# Redesigning a minibinder against the HrpB C-terminal domain

The starting design was a 78-residue minibinder that laid its beta sheet against strands and loops of the target, an ATP-dependent RNA helicase HrpB C-terminal domain-containing protein from Actinomycetes. All structures and binding effects here were computed, and none was tested experimentally.

Target sequence: MDELAPERVEVPSGSRVKVDYTNPDQPVLAVKVQEIFGWNQTPTLAGVGLLLHLLSPAQRPVAVTADLASFWQTGWSQVRADLRGRYPKHAWPEDPTTVAAHRGTHRNAQR

Starting binder: MEIKLGENYMLFLMPYKDLKGNKRVSMWLYRKVDDEFEPYDYSGSQLIEEAGEWLRERHPELRKYLPKVVRVLERLRQ

Co-folded model of the target and the binder:
Amino acid sequence: MDELAPERVEVPSGSRVKVDYTNPDQPVLAVKVQEIFGWNQTPTLAGVGLLLHLLSPAQRPVAVTADLASFWQTGWSQVRADLRGRYPKHAWPEDPTTVAAHRGTHRNAQR
Amino acid sequence: MEIKLGENYMLFLMPYKDLKGNKRVSMWLYRKVDDEFEPYDYSGSQLIEEAGEWLRERHPELRKYLPKVVRVLERLRQ
């Protein structure tokens, strides 16, 4: 199982996040959005695209996307506005593809 | 979508359609600890018609709230 369908995927923050294979035709990666800053495309596993369940720092779902590039362009600004209000100690960049991913708060994080 | 399950639990439902057009739901269960709801369990991507059974079997202590959850799930299937 794990060798043909990896149990976990390493994301830009360095975390190894468990993959949900309940629907094997479209595996799900549920991950805090700040942990995938720097990704500009939805990753694939063995040629199969992942569905991303993007989470807040409190692990509350904030978005679902199979097309991360499109989400960054068209969906991120509204999610960012909401997250900045609720999580002011985290960094919420206008363009997350150009910044480092992180697991927690950043005292000196850019805005 | 949030569903309060008494004073100490909350269930968050994220419905979506998969690549084949089937209606699915991912569910996050939270438990109150020190007046804060913290993550407690995650259902994975369930077919909406199977999601109630996941809750019933995985969390039998919450079965009294199942009719409330099933009503929401049935609306999401429409």

In the middle of the interface, binder F12, M14, Y16 and W28 covered a largely nonpolar patch made of target L51, H53, L55, P61, A63 and V64, while binder S26 hydrogen-bonded to target H53. On one flank, binder E2, M10, Y30 and P39 met target Q59 and R60. On the other, several binder residues engaged the polar target loop running from D20 to Q26.

Each variant was made from, and compared with, the best design so far, called the parent.

## 1. F to I at position 12

Binder F12, on strand 2, rested against target P61. With isoleucine there, predicted affinity was higher, and this variant became the parent. I12 kept the proline contact and also reached target R60. A beta-branched side chain suits a strand, and its compact shape may have fitted this target loop better.

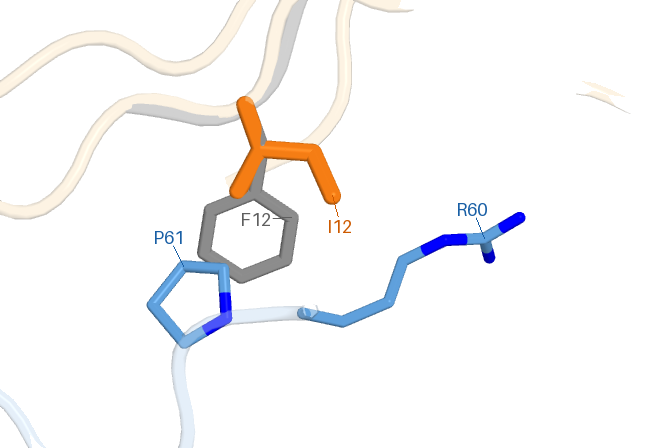
F to I at position 12 beside target R60 and P61, with the old side chain gray, the new one orange and target residues blue. Here and below, any dashes link polar atoms that lie close in one sampled model; the text goes by what most predictions agree on, which may be fewer bonds.

## 2. W to F at position 28

On strand 3, binder W28 covered target H53, L55 and P61. Computed binding went up with phenylalanine, and the change was kept. F28 still lay against L55 and P61, while binder Y30 gained packing against target Q59. The smaller ring possibly let the neighboring sheet settle closer.

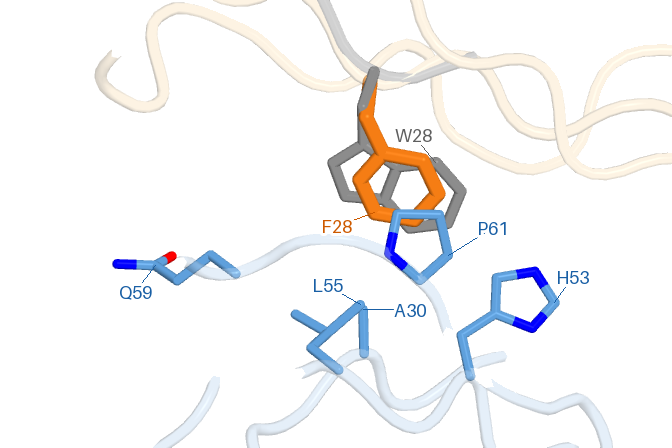
W to F at position 28, with target A30, H53, L55, Q59 and P61.

## 3. R to K at position 24

Binder R24, also on strand 3, leaned against target N23. The lysine variant ranked far worse and could not be placed reliably on the target. Since the charge was unchanged, arginine's reach or flat guanidinium group may have mattered, although one contact hardly explains so large a loss.

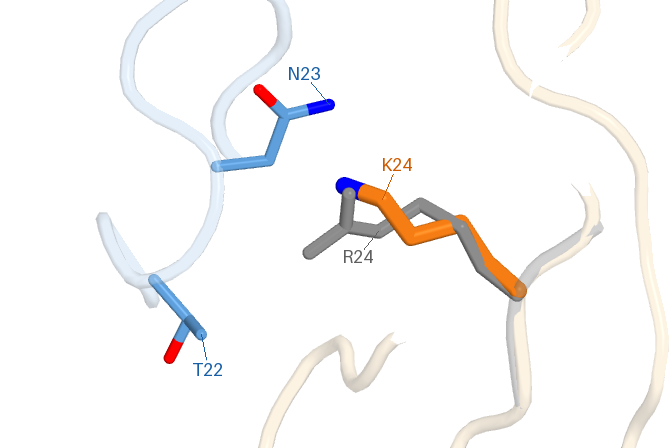
R to K at position 24, overlaid on the parent's pose near target T22 and N23.

## 4. Y to S at position 16

The ring of binder Y16, on strand 2, lay across target L51 and H53. Serine made the modelled interaction much weaker. It only grazed L51, and the backbone hydrogen bond from binder L19 to target Q26 disappeared. The ring probably both covered nonpolar surface and steadied the adjacent binder loop.

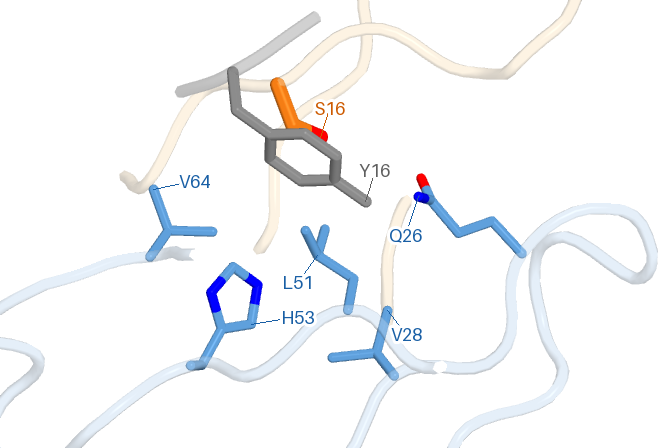
Y to S at position 16, with target Q26, V28, L51, H53 and V64.

## 5. I to A at position 12, M to G at position 14, L to Q at position 19

Binder I12 touched target R60 and P61, binder M14 spanned target H53, P61, A63 and V64, and binder L19 held target Q26. This variant was far inferior by the score.

A12 retained only P61, G14 scarcely reached H53, and Q19 hydrogen-bonded to the backbone of target D25. Binder S26 gained packing against H53, while binder Y42 lost it against target D20. Removing methionine's broad coverage was a plausible cause, but no variant isolated it.

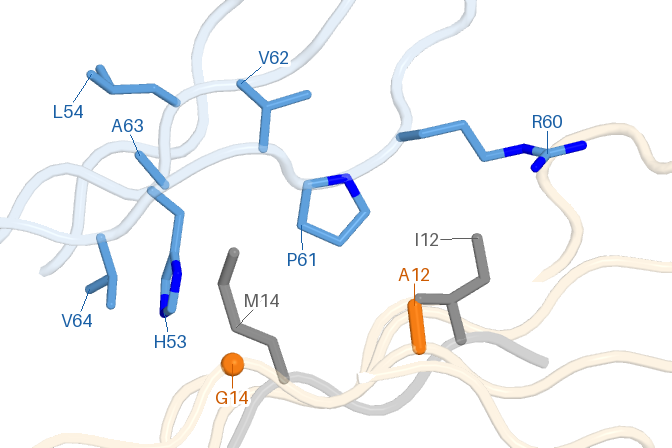
M to G at position 14 and I to A at position 12, with target H53, R60, P61, A63 and V64.

## 6. D to Y at position 18, L to T at position 19, S to T at position 45

In this parent, binder D18 only brushed target N23 and Q26. Binder L19 packed against Q26 and bonded to it through its backbone, while the backbone of binder S45 bonded to target D20. Computed binding went down sharply.

Y18 gained packing against target Q26 and L51, and T45 kept its bond and added target V28. However, T19 lost steady contact, and the salt bridge between binder K20 and target D25 broke. The extra packing apparently could not replace those loop contacts.

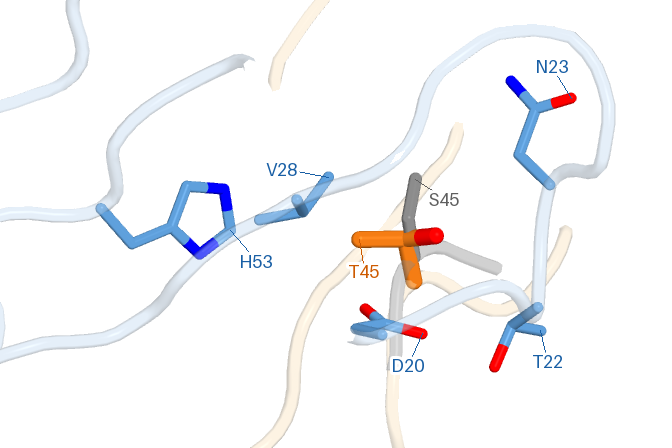
S to T at position 45, with target D20, T22, N23, V28 and H53.

## 7. L to V at position 11, Q to K at position 46, H to Y at position 59

Binder L11, on strand 2, and H59, in a loop, had no lasting target contact, and binder Q46 merely skimmed target T22. The combination ranked better, so all three changes were carried forward.

The new residues made no closer contacts, but binder S45 gained another hydrogen bond to target D20. The benefit may have come indirectly, through the binder's own shape, and could not be assigned to any one change.

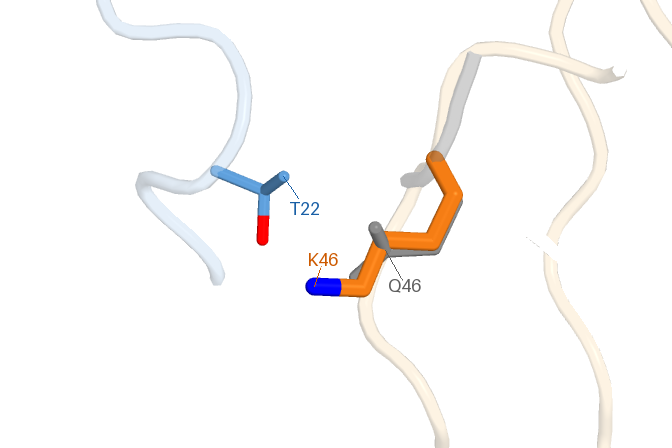
Q to K at position 46, beside target T22.

## 8. S to L at position 26

Binder S26, on strand 3, hydrogen-bonded to target H53. Predicted affinity was much lower with leucine, and no dependable binding arrangement emerged. Leucine has no hydroxyl to make that bond, and its bulk probably crowded the middle of the interface.

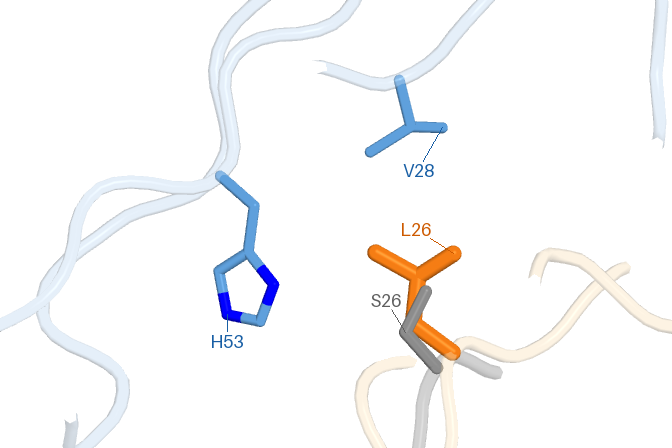
S to L at position 26, with target V28 and H53.

## 9. D to T at position 18

Binder D18, at the end of strand 2, made only glancing contact with target N23 and Q26. The threonine variant ranked far worse. T18 touched the same residues just as lightly, but binder L19 lost both contacts with Q26, and binder F28 lost the packing against target H53 that it had in this parent. Aspartate may have helped shape the following binder loop, as it often does at turns.

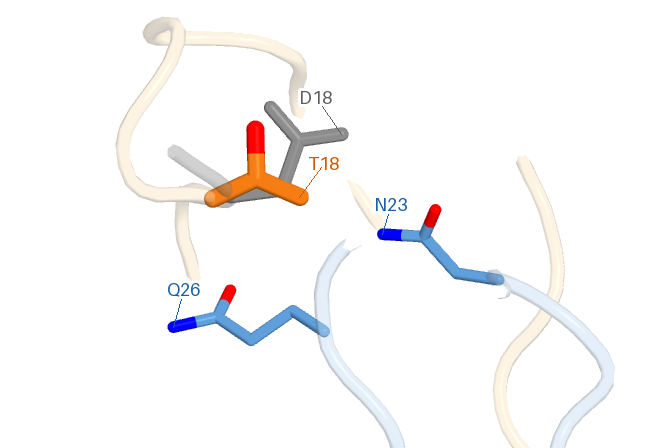
D to T at position 18, with target N23 and Q26.

## 10. Y to F at position 30

Binder Y30, on strand 3, lay against target Q59 and R60 and hydrogen-bonded to the Q59 backbone. Computed binding was about level with phenylalanine, and the parent stayed. F30 preserved the packing without the bond, suggesting that the ring mattered more than its hydroxyl.

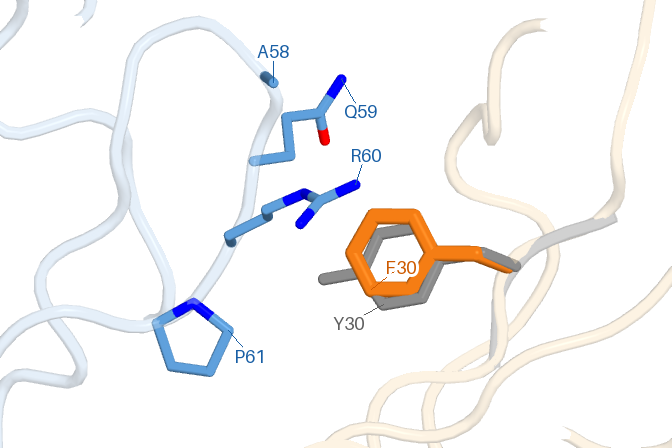
Y to F at position 30, with target A58, Q59, R60 and P61.

## 11. E to A at position 2, Y to L at position 30, F to V at position 37

Binder E2 and F37 only skirted target R60 in this parent, while binder Y30 engaged target Q59 and R60. The modelled interaction became far weaker, leaving the binder's placement uncertain. Trimming three side chains around one target loop may have removed too much support, though their separate effects were unresolved.

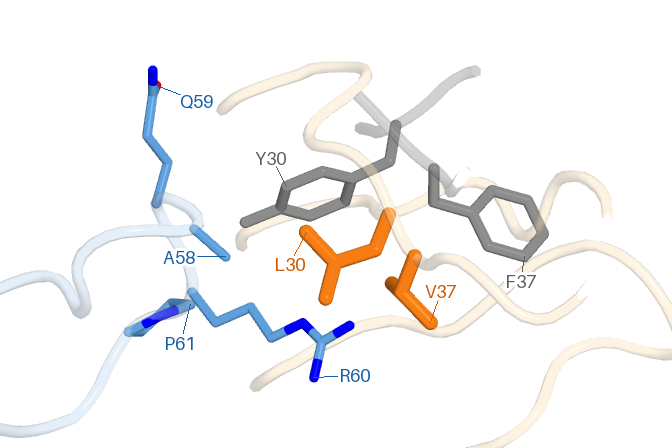
Y to L at position 30 and F to V at position 37, with target A58 through P61.

## 12. S to H at position 26

Here histidine replaced the binder serine that bonded to target H53. By the score, the variant was far inferior, and it yielded no trustworthy complex. Histidine can form hydrogen bonds, so polarity alone seemed insufficient. Together with the leucine result, this pointed to limited room.

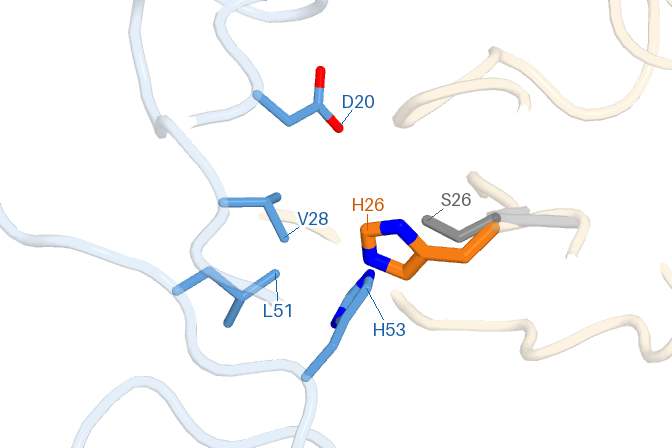
S to H at position 26, overlaid on the parent's pose near target D20, V28, L51 and H53.

## 13. L to H at position 19

Binder loop residue L19 held target Q26 through packing and a backbone hydrogen bond. Predicted affinity hardly moved with histidine, which was not adopted. H19 kept both contacts and added target D25, while binder M14 lost target A63 and binder F28 lost target H53. The preserved backbone bond may explain the tolerance.

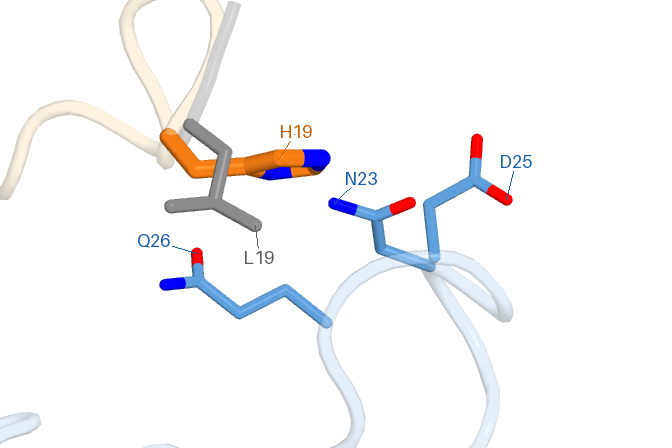
L to H at position 19, with target N23, D25 and Q26.

## 14. D to K at position 18

This change reversed the charge of binder D18, which sat at the fringe of target N23 and Q26. Computed binding dropped steeply, with no reliable docked arrangement. As with threonine, losing aspartate may have disturbed the binder loop, since its slight direct contacts did not explain the result.

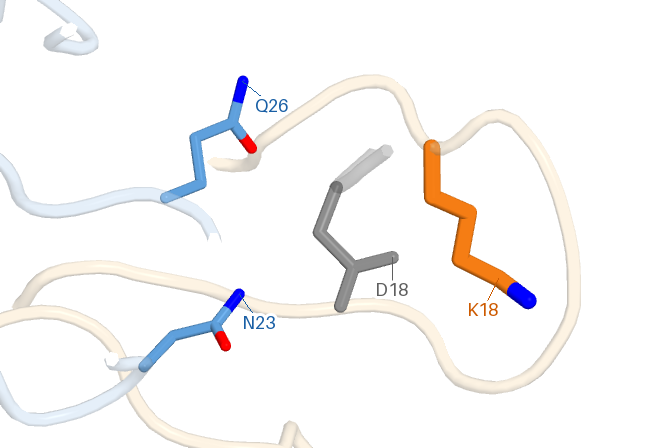
D to K at position 18, overlaid on the parent's pose near target N23 and Q26.

## 15. M to R at position 14, Y to N at position 30, K to M at position 46

Binder M14 covered target H53, P61, A63 and V64, binder Y30 met target Q59 and R60, and binder K46 grazed target T22. The variant ranked much worse and had no convincing placement. Burying a charge on the nonpolar patch and removing a ring could both have been costly, but they were not tested separately.

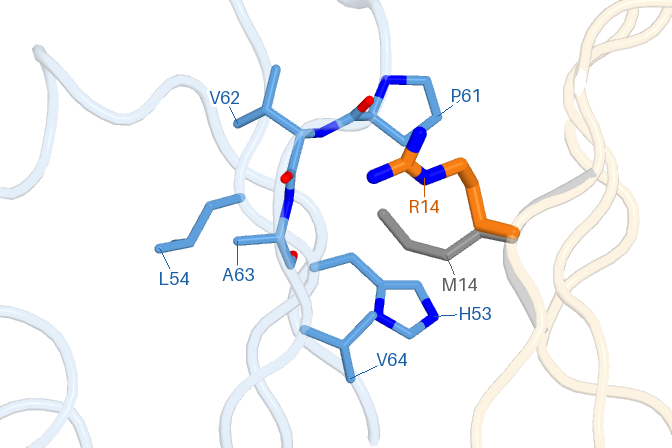
M to R at position 14, overlaid on the parent's pose near target H53, P61, A63 and V64.

## 16. F to A at position 28

In the parent, binder F28 sat against target H53, L55 and P61. Alanine gave far lower predicted affinity and no well-defined complex. Although stepping down from tryptophan to phenylalanine had helped, a lone methyl group probably left this central space unfilled.

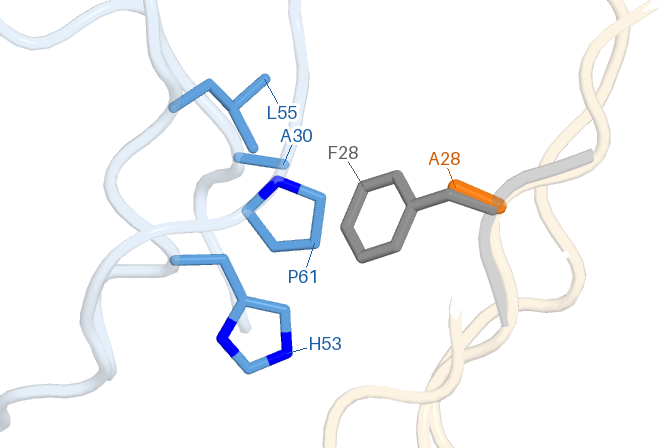
F to A at position 28, overlaid on the parent's pose near target A30, H53, L55 and P61.

## 17. K to W at position 20, R to Y at position 24, G to H at position 44

Binder K20 formed a salt bridge with target D25, binder R24 touched target N23, and binder G44 lay just within reach of target D20 and T22. The modelled interaction weakened greatly, and the binder could not be positioned with confidence. Three bulky rings, replacing two positive charges and a flexible glycine, presumably suited this acidic target loop poorly.

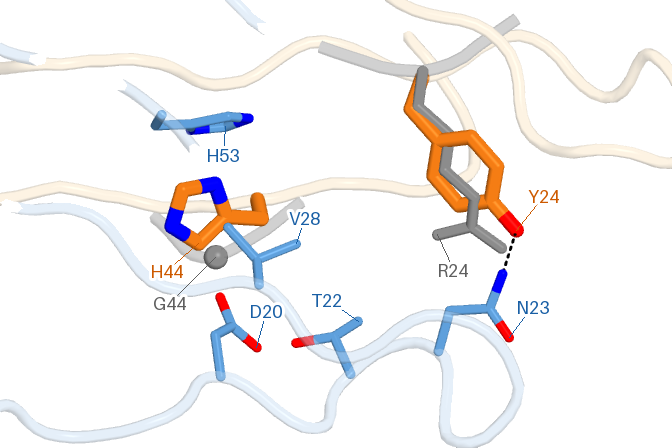
G to H at position 44 and R to Y at position 24, with target D20, T22, N23, V28 and H53.

## 18. K to Y at position 46

Binder loop residue K46 had only marginal contact with target T22. The tyrosine variant ranked about the same, so lysine remained. Y46 did pack against T22, but this peripheral contact seemed to add little.

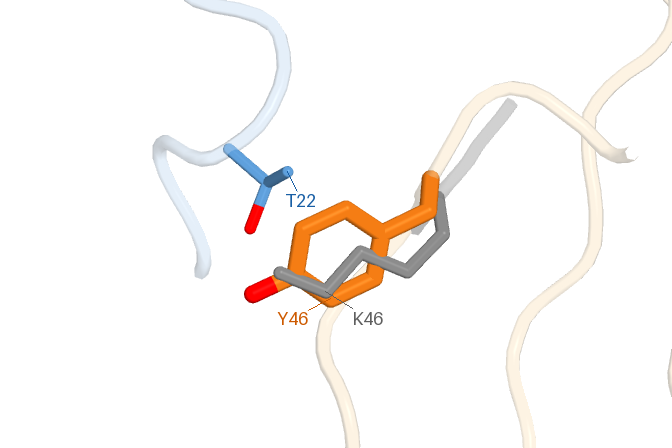
K to Y at position 46, beside target T22.

## 19. F to H at position 37

On strand 4, binder F37 lightly touched target R60. Histidine left computed binding essentially unchanged, and the parent was retained. H37 made a backbone hydrogen bond to R60, which may have been worth little in competition with water.

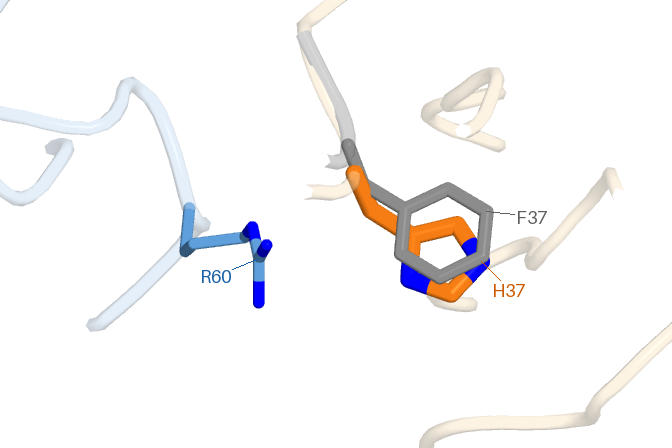
F to H at position 37, beside target R60.

## The final design and what this target wants

The best design was variant 7, which ranked far better than the start and had a confidently predicted interface. It carried F to I at position 12, W to F at position 28, L to V at position 11, Q to K at position 46 and H to Y at position 59.

Final binder: MEIKLGENYMVILMPYKDLKGNKRVSMFLYRKVDDEFEPYDYSGSKLIEEAGEWLRERYPELRKYLPKVVRVLERLRQ

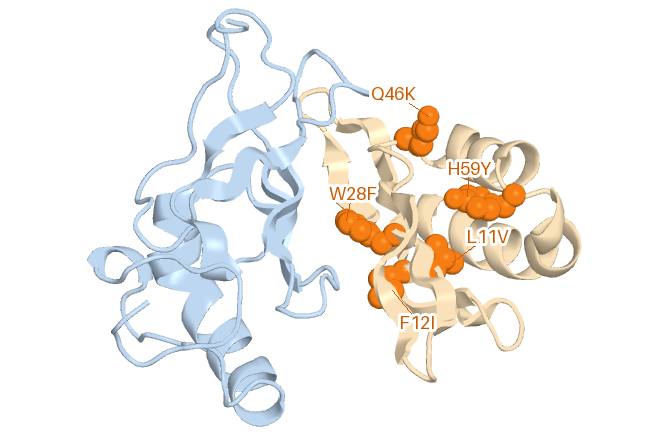
The whole final complex, with the target pale blue, the binder pale orange and side chains that differ from the start as orange spheres.

The predictions favored a closely fitted nonpolar face over the target patch around H53 and P61: branched I12, long and uncharged M14, and aromatic Y16 and F28. Within that face, binder position 26 did best as a small serine bonding to target H53. Beside target Q59 and R60, either tyrosine or phenylalanine served at binder position 30.

Along the target's polar loop, the models favored binder K20 paired with target D25, binder R24 against target N23, and binder Y42 and S45 bonded to target D20. They also favored keeping binder D18, with leucine or histidine at position 19 preserving the backbone bond to target Q26.

The changes to avoid, by these predictions, were stripping the central side chains down to very small ones, enlarging position 26, and replacing binder D18 or R24, even with lysine for arginine. Extra rim contacts at binder positions 37 and 46 brought no clear predicted gain.